The binder covered a surface of CutA, a bacterial divalent-cation tolerance protein, made up of the N-terminal segment of the chain, much of it helical, and an adjoining stretch near the C-terminus.

Target sequence: MRFTLHAFVMTTQRSSPLLVLTTVAKKSDAASLARRLVSEKLAACVTTLPAAKSCYVWKNKLCSETEFLLVIKTLTRHFPRLEKRLREIHPYECPEILGLPASRVSRTYLAWLRQAID

Starting binder sequence: SKTPKFLALEKRLDVFMDRHGKKFLKEIAKLPDMQAEVDAVHANAAGKSEEEVALDILKVLKKYAPEIMSKDERKEFMKILKDHPEFLAKLNQ

Computed backbone of the complex, before any changes:
């Protein structure tokens, strides 16, 4: 198969930094997810923020839950494996998994991030 | 969506990338400034067509061509772009 301009552009995208957001109810689950994702090189770093509140409608009821927010620092190419792994080990049946591309990242941090998960 | 004029440029760039593109990927990885600009293109790609994103990447390639391309590769690249002046003008912005 030929290496096209399209393939080149897509390959450069795969190396781009990505933040992935997910939430859990328990501190122990947040710690367990963070440890697993970093050790399996699916994330360079996971930052956990406590005392998040999620407000949403579920089955026509207004719900409010206190949660832990995980900010997962990874690369775009890792997202398919990261998503699959989260679906396997995340305690929720339908976990929040939101990818946000980072439009600007400091040079030294980006170099570290790529080295940490290669 | 891609315009017919872009498809003509793309056809020539496909040959160029098949010859040299994998080398360029390795060179980009060695240049933090260039890598950051490539990453910014993708981070800002929401709502852009495939053609627009490709042109944004080509603009970065043109900017860093002296650092990632040999003299012959730059000559080949610039010849392709000059043969498609509507896109070259856009890349010079």
């Amino acid at each position: 198969m030929r290496f096209t301009l399209h393939a080149f552009v897509m390959t450069t995208q795969r190396s781009s930094p990505l933040l992935v957001l997910t939430t859990v109810a328990k501190k122990s689950d947040a710690a367990s997810l963070a440890r697993r994702l970093v050790s399996e090189k699916l994330a360079a770093c996971v930052t956990t923020l406590p005392a998040a509140k999620s407000c949403y409608v579920w089955k026509n009821k207004l719900c409010s839950e206190t949660e832990f927010l995980l900010v997962i620092k990874t690369l775009t190419r890792h997202f398919p494996r990261l998503e699959k792994r989260l679906r396997e080990i995340h305690p929720y049946e339908c976990p929040e998994i939101l990818g946000l591309p980072a439009s600007r990242v400091s040079r030294t941090y980006l170099a570290w991030l790529r080295q940490a998960i290669d | 969506s891609k315009t017919p004029k872009f498809l003509a440029l793309e056809k020539r760039l496909d040959v160029f990338m098949d010859r040299h593109g994998k080398k360029f990927l390795k060179e980009i990885a060695k240049l933090p400034d260039m890598q950051a600009e490539v990453d910014a293109v993708h981070a800002n790609a929401a709502g852009k067509s495939e053609e627009e994103v490709a042109l944004d990447i080509l603009k970065v390639l043109k900017k860093y061509a002296p650092e990632i391309m040999s003299k012959d590769e730059r000559k080949e690249f610039m010849k392709i772009l000059k043969d498609h002046p509507e896109f070259l003008a856009k890349l010079n912005q």

All structures and outcomes here were computed, with changes in binding judged from a predicted interface and never measured at the bench.

In the starting model, the binder's helices 1 and 3 lay against target residues R2 to T11, while helix 2 ran past the target's T12 to P17 and reached P101 to R114. Each step made substitutions in the baseline, meaning the best design up to that point.

## Step 1: D14->E

D14->E, in helix 1, performed on a par with the baseline in silico. The aspartate had rested on the target's T4 and hydrogen-bonded to the backbone of its L5. Glutamate, one carbon longer, formed a salt bridge with the target's R2 instead. The trade was apparently even, and the starting design remained the baseline.

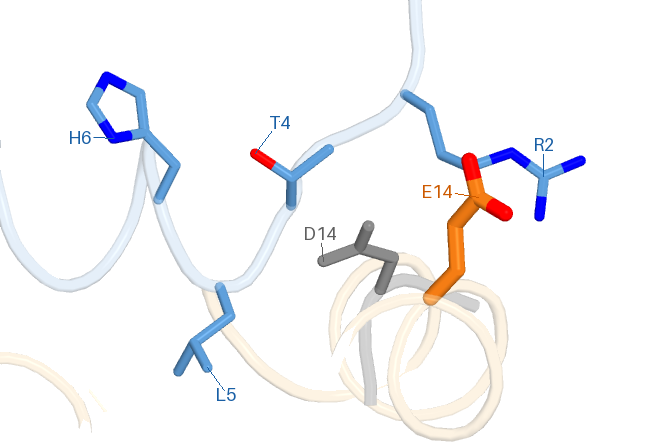
D14->E near target R2, T4 and L5, with the old side chain gray, the new one orange and target residues blue. Each close-up shows one of several predicted models, with close polar atoms joined by dashes; some don't hold up in repeat predictions, and the text doesn't count them.

## Step 2: L25->I/Q35->L

With L25->I/Q35->L, the design held level in silico, and neither substitution was kept. In helix 1, isoleucine retained leucine's contacts with target F8 and T11 but lost F3. In helix 2, leucine could not replace glutamine's hydrogen bond to target R114. Those losses may have been offset by the binder's I28 and L58, which newly touched target F8 and L5.

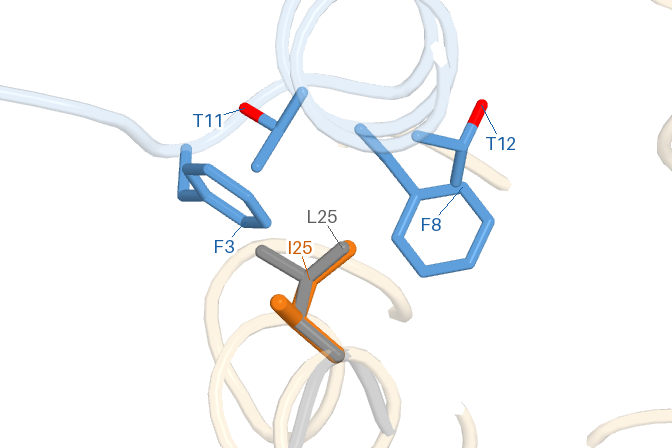
L25->I beside target F3, F8 and T11, with the old binder overlaid on the new pose.

## Step 3: D14->S/D39->Q

D14->S/D39->Q made no appreciable difference in silico and was set aside. Serine, short and polar like aspartate, preserved the hydrogen bond to the backbone of target L5. In helix 2, glutamine gave up aspartate's salt bridge with target R114, stayed against P17 and bonded to the backbone of A102. That salt bridge therefore seemed replaceable.

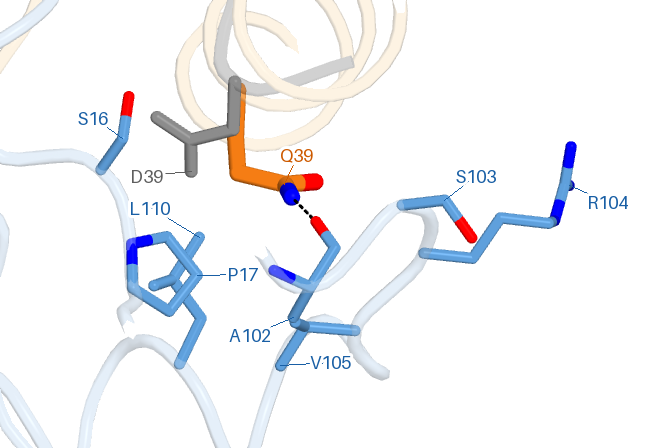
D39->Q among target S16, P17, A102 and L110.

## Step 4: Q35->E/E50->Q

Q35->E/E50->Q matched the baseline in silico without displacing it. Glutamate at 35 turned a hydrogen bond with target R114 into a salt bridge, while glutamine at 50, in helix 3, lost a hydrogen bond to target H6. Either the effects cancelled or neither mattered much.

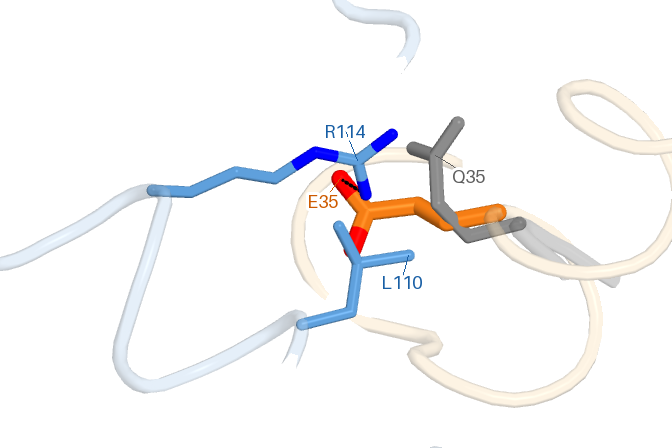
Q35->E next to target L110 and R114.

## Step 5: G21->V/L25->E

G21->V/L25->E underperformed in silico and was dropped. The complex could not be modelled reliably, so only the old contacts offered clues. The binder's L25 had lain against target F3, F8 and T11, with G21 grazing both phenylalanines. Burying a charge there would be costly, and valine may have crowded the space glycine left open, but the two effects could not be separated.

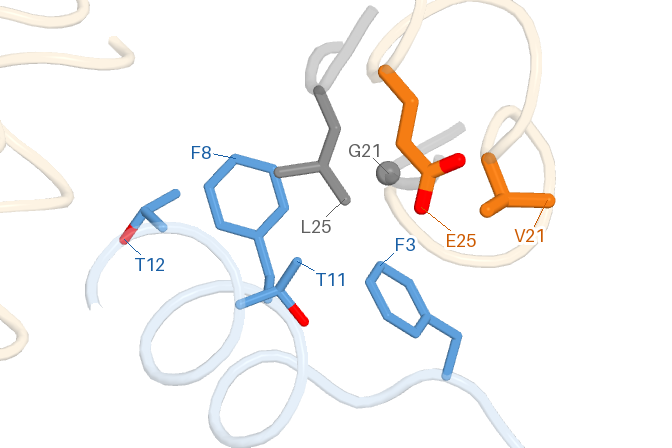
G21->V/L25->E overlaid on the earlier pose, near target F3, F8 and T11.

## Step 6: L61->N

L61->N underperformed by a wide margin in silico and was discarded. This helix 3 leucine had sat against target F8, and with asparagine no dependable placement of the binder emerged. A polar amide probably suited neither that aromatic ring nor the binder's own nonpolar packing.

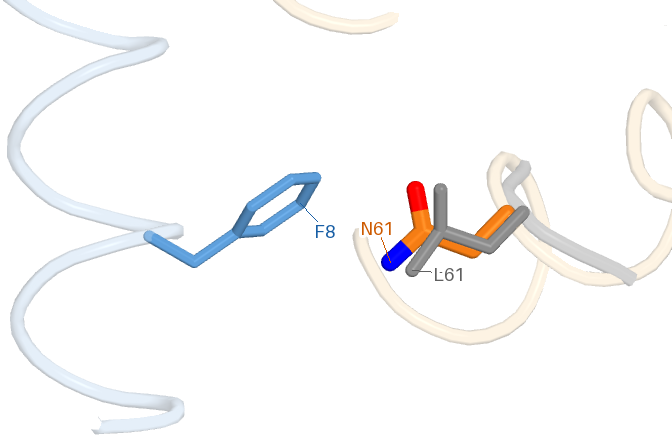
L61->N overlaid on the earlier pose, beside target F8.

## Step 7: F24->L

For F24->L, in helix 1, the result in silico was a tie, leaving the baseline unchanged. Leucine touched target F8 just as phenylalanine had, suggesting that this position did not require an aromatic ring.

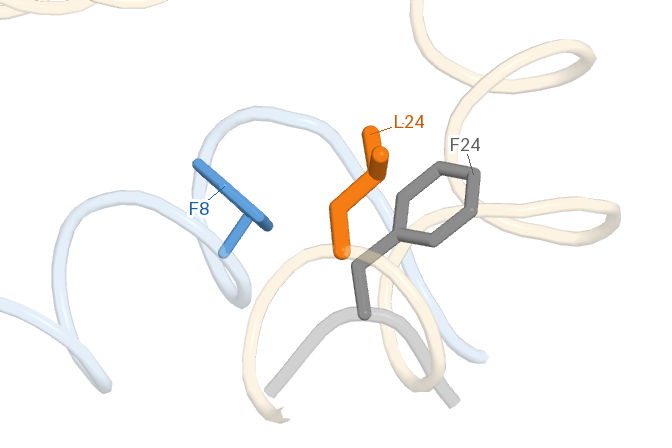
F24->L against target F8.

## Step 8: A43->F

A43->F neither outperformed nor underperformed in silico, and alanine stayed. This small helix 2 residue had nestled against target P101 and S103, whereas phenylalanine found no lasting partner on the target. A larger side chain did not mean a larger interface.

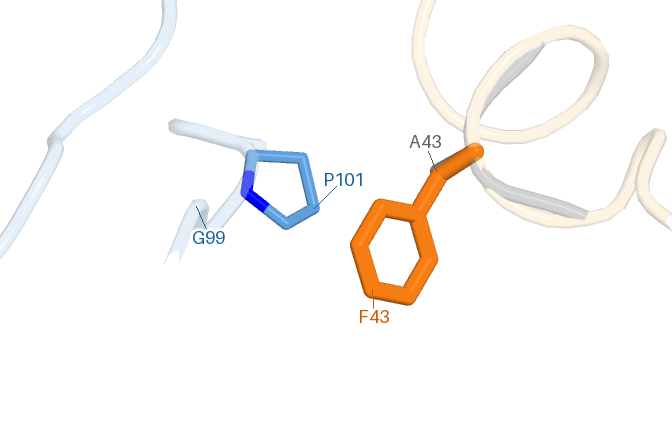
A43->F near target G99 and P101, with the old binder overlaid on the new pose.

## Step 9: D18->Y/P32->Q

The pair D18->Y/P32->Q ran even with the baseline in silico and was not adopted. In helix 1, tyrosine lost aspartate's contact with target R2 and its side-chain bond to the F3 backbone. The hydrogen bond between the two main chains survived, as it needs no particular side chain. At the start of helix 2, glutamine exchanged proline's packing on target R107 for a hydrogen bond, perhaps compensating.

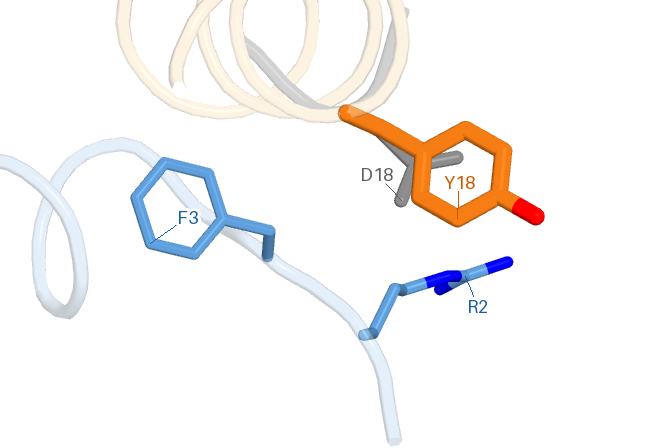
D18->Y alongside target R2 and F3.

## Step 10: D39->Y

D39->Y outperformed the baseline in silico and was carried forward. Aspartate had touched target S16 and P17 and paired with R114. Tyrosine spread across target S15, S16, P17 and L110, hydrogen-bonding to the S15 backbone and to R114. Since glutamine here had brought no gain in step 3, the likely advantage was a broad ring that covered nonpolar surface while still offering a polar tip.

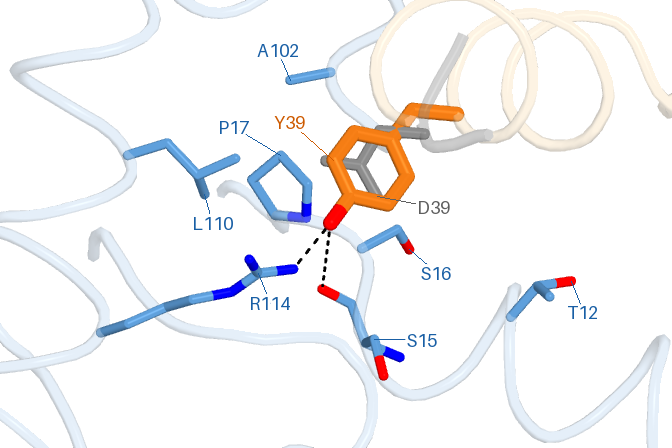
D39->Y among target S15, S16, P17, L110 and R114.

## Step 11: K30->Y/Q35->R/A46->F/L58->V

K30->Y/Q35->R/A46->F/L58->V outperformed the Y39 design in silico, and all four substitutions entered the baseline. Tyrosine at 30, in helix 1, lay against target R107, where lysine had made no stable contact. Arginine at 35 left glutamine's partner, target R114, to bond with the V105 backbone and lie along L110. Loop position 46 stayed off the target, and position 58 in helix 3 only brushed target L5 before and after.

The binder's D33 also gained a salt bridge with target R104. The new contacts pointed toward the target's C-terminal stretch, but no single substitution could be credited.

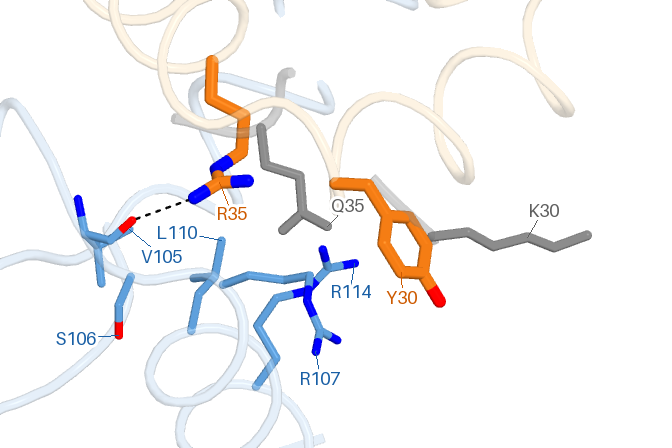
K30->Y/Q35->R near target V105, R107, L110 and R114.

## Step 12: K22->F/D33->R/V38->T/H42->N

In silico, K22->F/D33->R/V38->T/H42->N underperformed badly, and none was retained. The model gave no trustworthy arrangement of the complex. Previously, the binder's K22 had touched target F3, D33 had paired with R104, V38 had covered V9 and T12, and H42 had bonded to Q13. Charge repulsion at 33 and added polarity at 38 were plausible causes, though any of the four could have contributed.

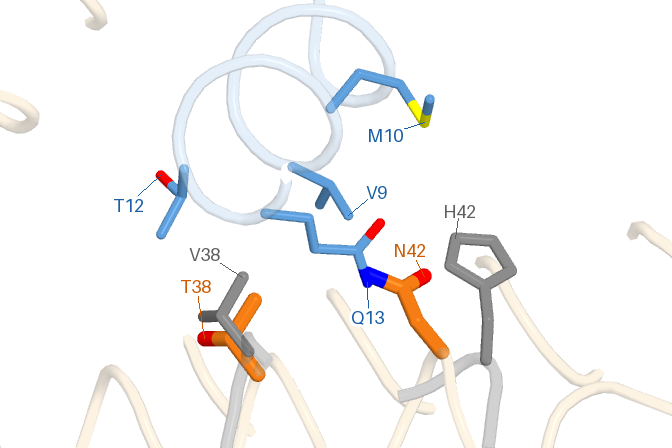
V38->T/H42->N overlaid on the earlier pose, near target V9, T12 and Q13.

## Step 13: R35->A

R35->A alone underperformed sharply in silico, so arginine stayed. Alanine lost both the bond to the target's V105 backbone and the contact with L110, and the binder's V38 and Y39 each shed a contact too. Position 35 had tolerated leucine and glutamate in the starting design, but the interface now seemed to depend on arginine's long reach.

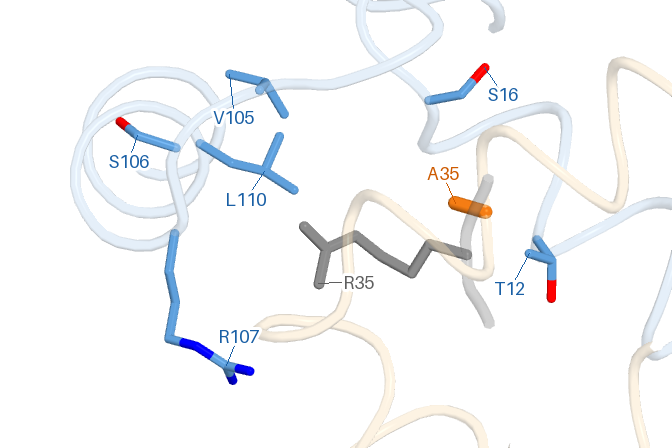
R35->A near target T12, V105 and L110.

## Step 14: L25->A

The design with L25->A underperformed heavily in silico and was abandoned. Alanine still touched target F8 but no longer reached F3 or T11. The binder's R35 also lost its target contacts, hinting at a wider shift. Together with steps 2 and 5, this suggested a need for nonpolar bulk at position 25.

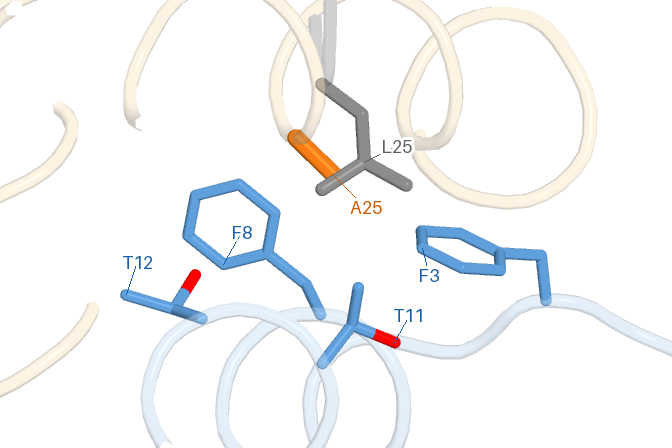
L25->A beside target F3, F8 and T11.

## Step 15: D14->E

D14->E, applied to the current baseline, underperformed greatly in silico and was not kept. Glutamate retained target T4 but again exchanged the L5 backbone bond for a salt bridge with R2. Nearly the same exchange had been harmless in step 1, and the contacts did not explain the difference. A result in one background need not transfer to another.

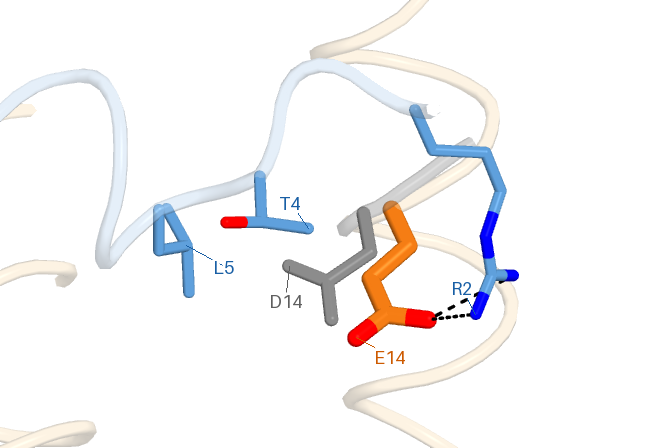
D14->E near target R2, T4 and L5.

## Step 16: R35->A/Y39->A

R35->A/Y39->A underperformed severely in silico, and both original residues stayed. Arginine's bond to target V105 disappeared, along with tyrosine's coverage of T12, S16 and P17, leaving two alanines that merely skimmed the target. Because R35->A was already very damaging alone, this step could not reveal tyrosine's share.

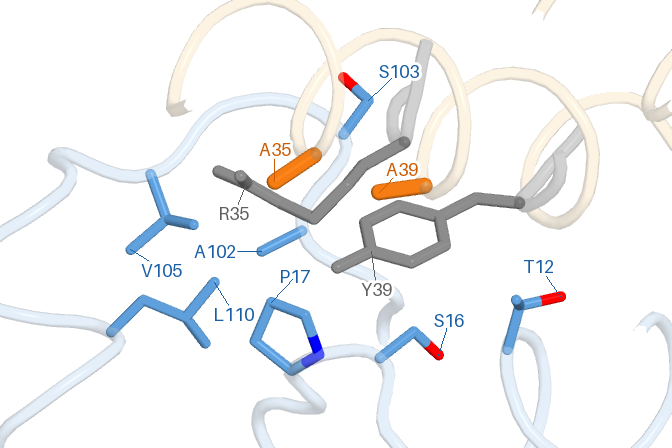
R35->A/Y39->A near target S16, P17, V105 and L110.

## Step 17: T3->S/L61->F

T3->S/L61->F outperformed the baseline in silico and replaced it. Binder position 3, in a loop, stayed clear of the target with either residue. Leucine at 61 had been touching target L5 in this background, whereas phenylalanine met F8. The binder's I28 also reached F8 as F24 and M34 left it, and Y39 regained target L110 and R114. Aromatic packing at 61 was the likelier cause, consistent with step 6, although it was never tested alone.

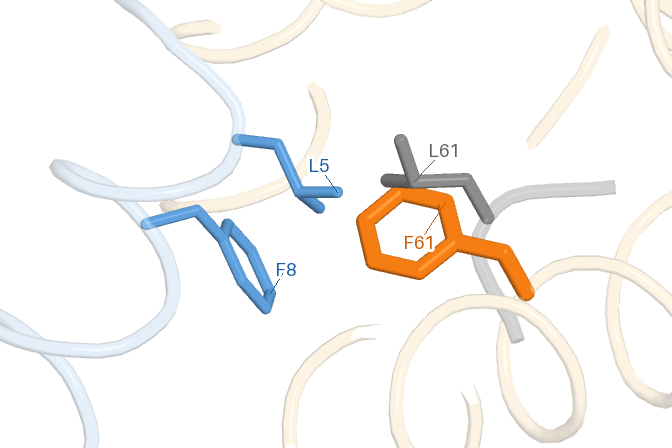
L61->F beside target L5 and F8.

## Step 18: A8->K/D18->E

A8->K/D18->E underperformed in silico and was left out. Binder position 8, in helix 1, did not engage the target before or after. Glutamate at 18 kept both hydrogen bonds to target F3 but lost R2, and the distant binder residue Y39 let go of target S103, L110 and R114. Tyrosine at 18 had also lost R2 with no net penalty, so that contact was an incomplete explanation.

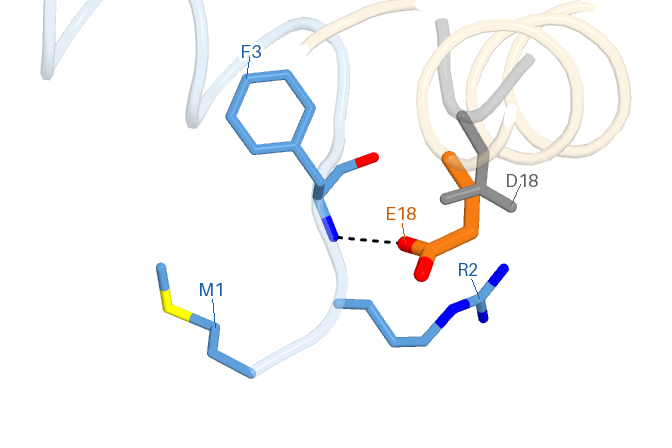
D18->E alongside target M1, R2 and F3.

## What the predictions favored

The best design overall came from step 17 and carried T3->S/K30->Y/Q35->R/D39->Y/A46->F/L58->V/L61->F. It far outperformed the starting binder in silico, with a confidently predicted interface.

Final binder sequence: SKSPKFLALEKRLDVFMDRHGKKFLKEIAYLPDMRAEVYAVHANAFGKSEEEVALDIVKVFKKYAPEIMSKDERKEFMKILKDHPEFLAKLNQ

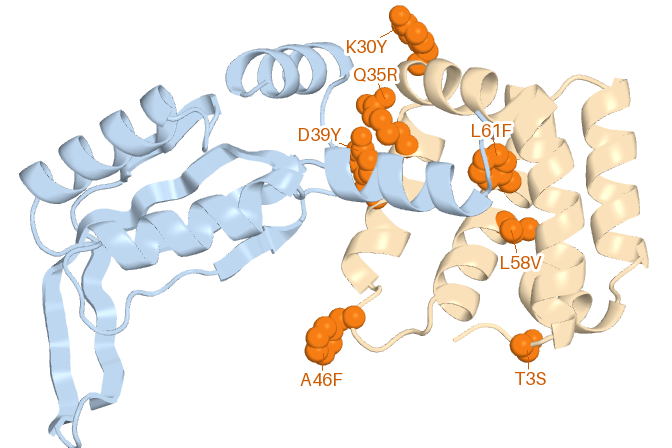
The final complex, with the target pale blue, the binder pale orange and side chains that differ from the start as orange spheres.

The predictions favored a nonpolar cover for the target's F3, L5 and F8, supplied by binder M17, L25, I28, I57, V58 and F61. Position 25 called for a sizeable aliphatic side chain, and position 61 for a large hydrophobic one. Beside this patch, short aspartates at binder positions 14 and 18 bonded to the target's backbone.

On helix 2, the models favored arginine at 35, reaching the target's V105 backbone, and tyrosine at 39, spanning target S16, P17, L110 and R114. Binder V38 and H42 covered target T12, while Y30 and D33 met target R107 and R104, although these four were never tested singly.

The changes to avoid, by these predictions, were polar groups facing target F8, truncation of binder L25 or R35, and lengthening of the aspartates in the later designs, most clearly D14. New salt bridges did not by themselves improve predicted binding, so the models favored side chains that fitted the target's nonpolar surface and reached its backbone.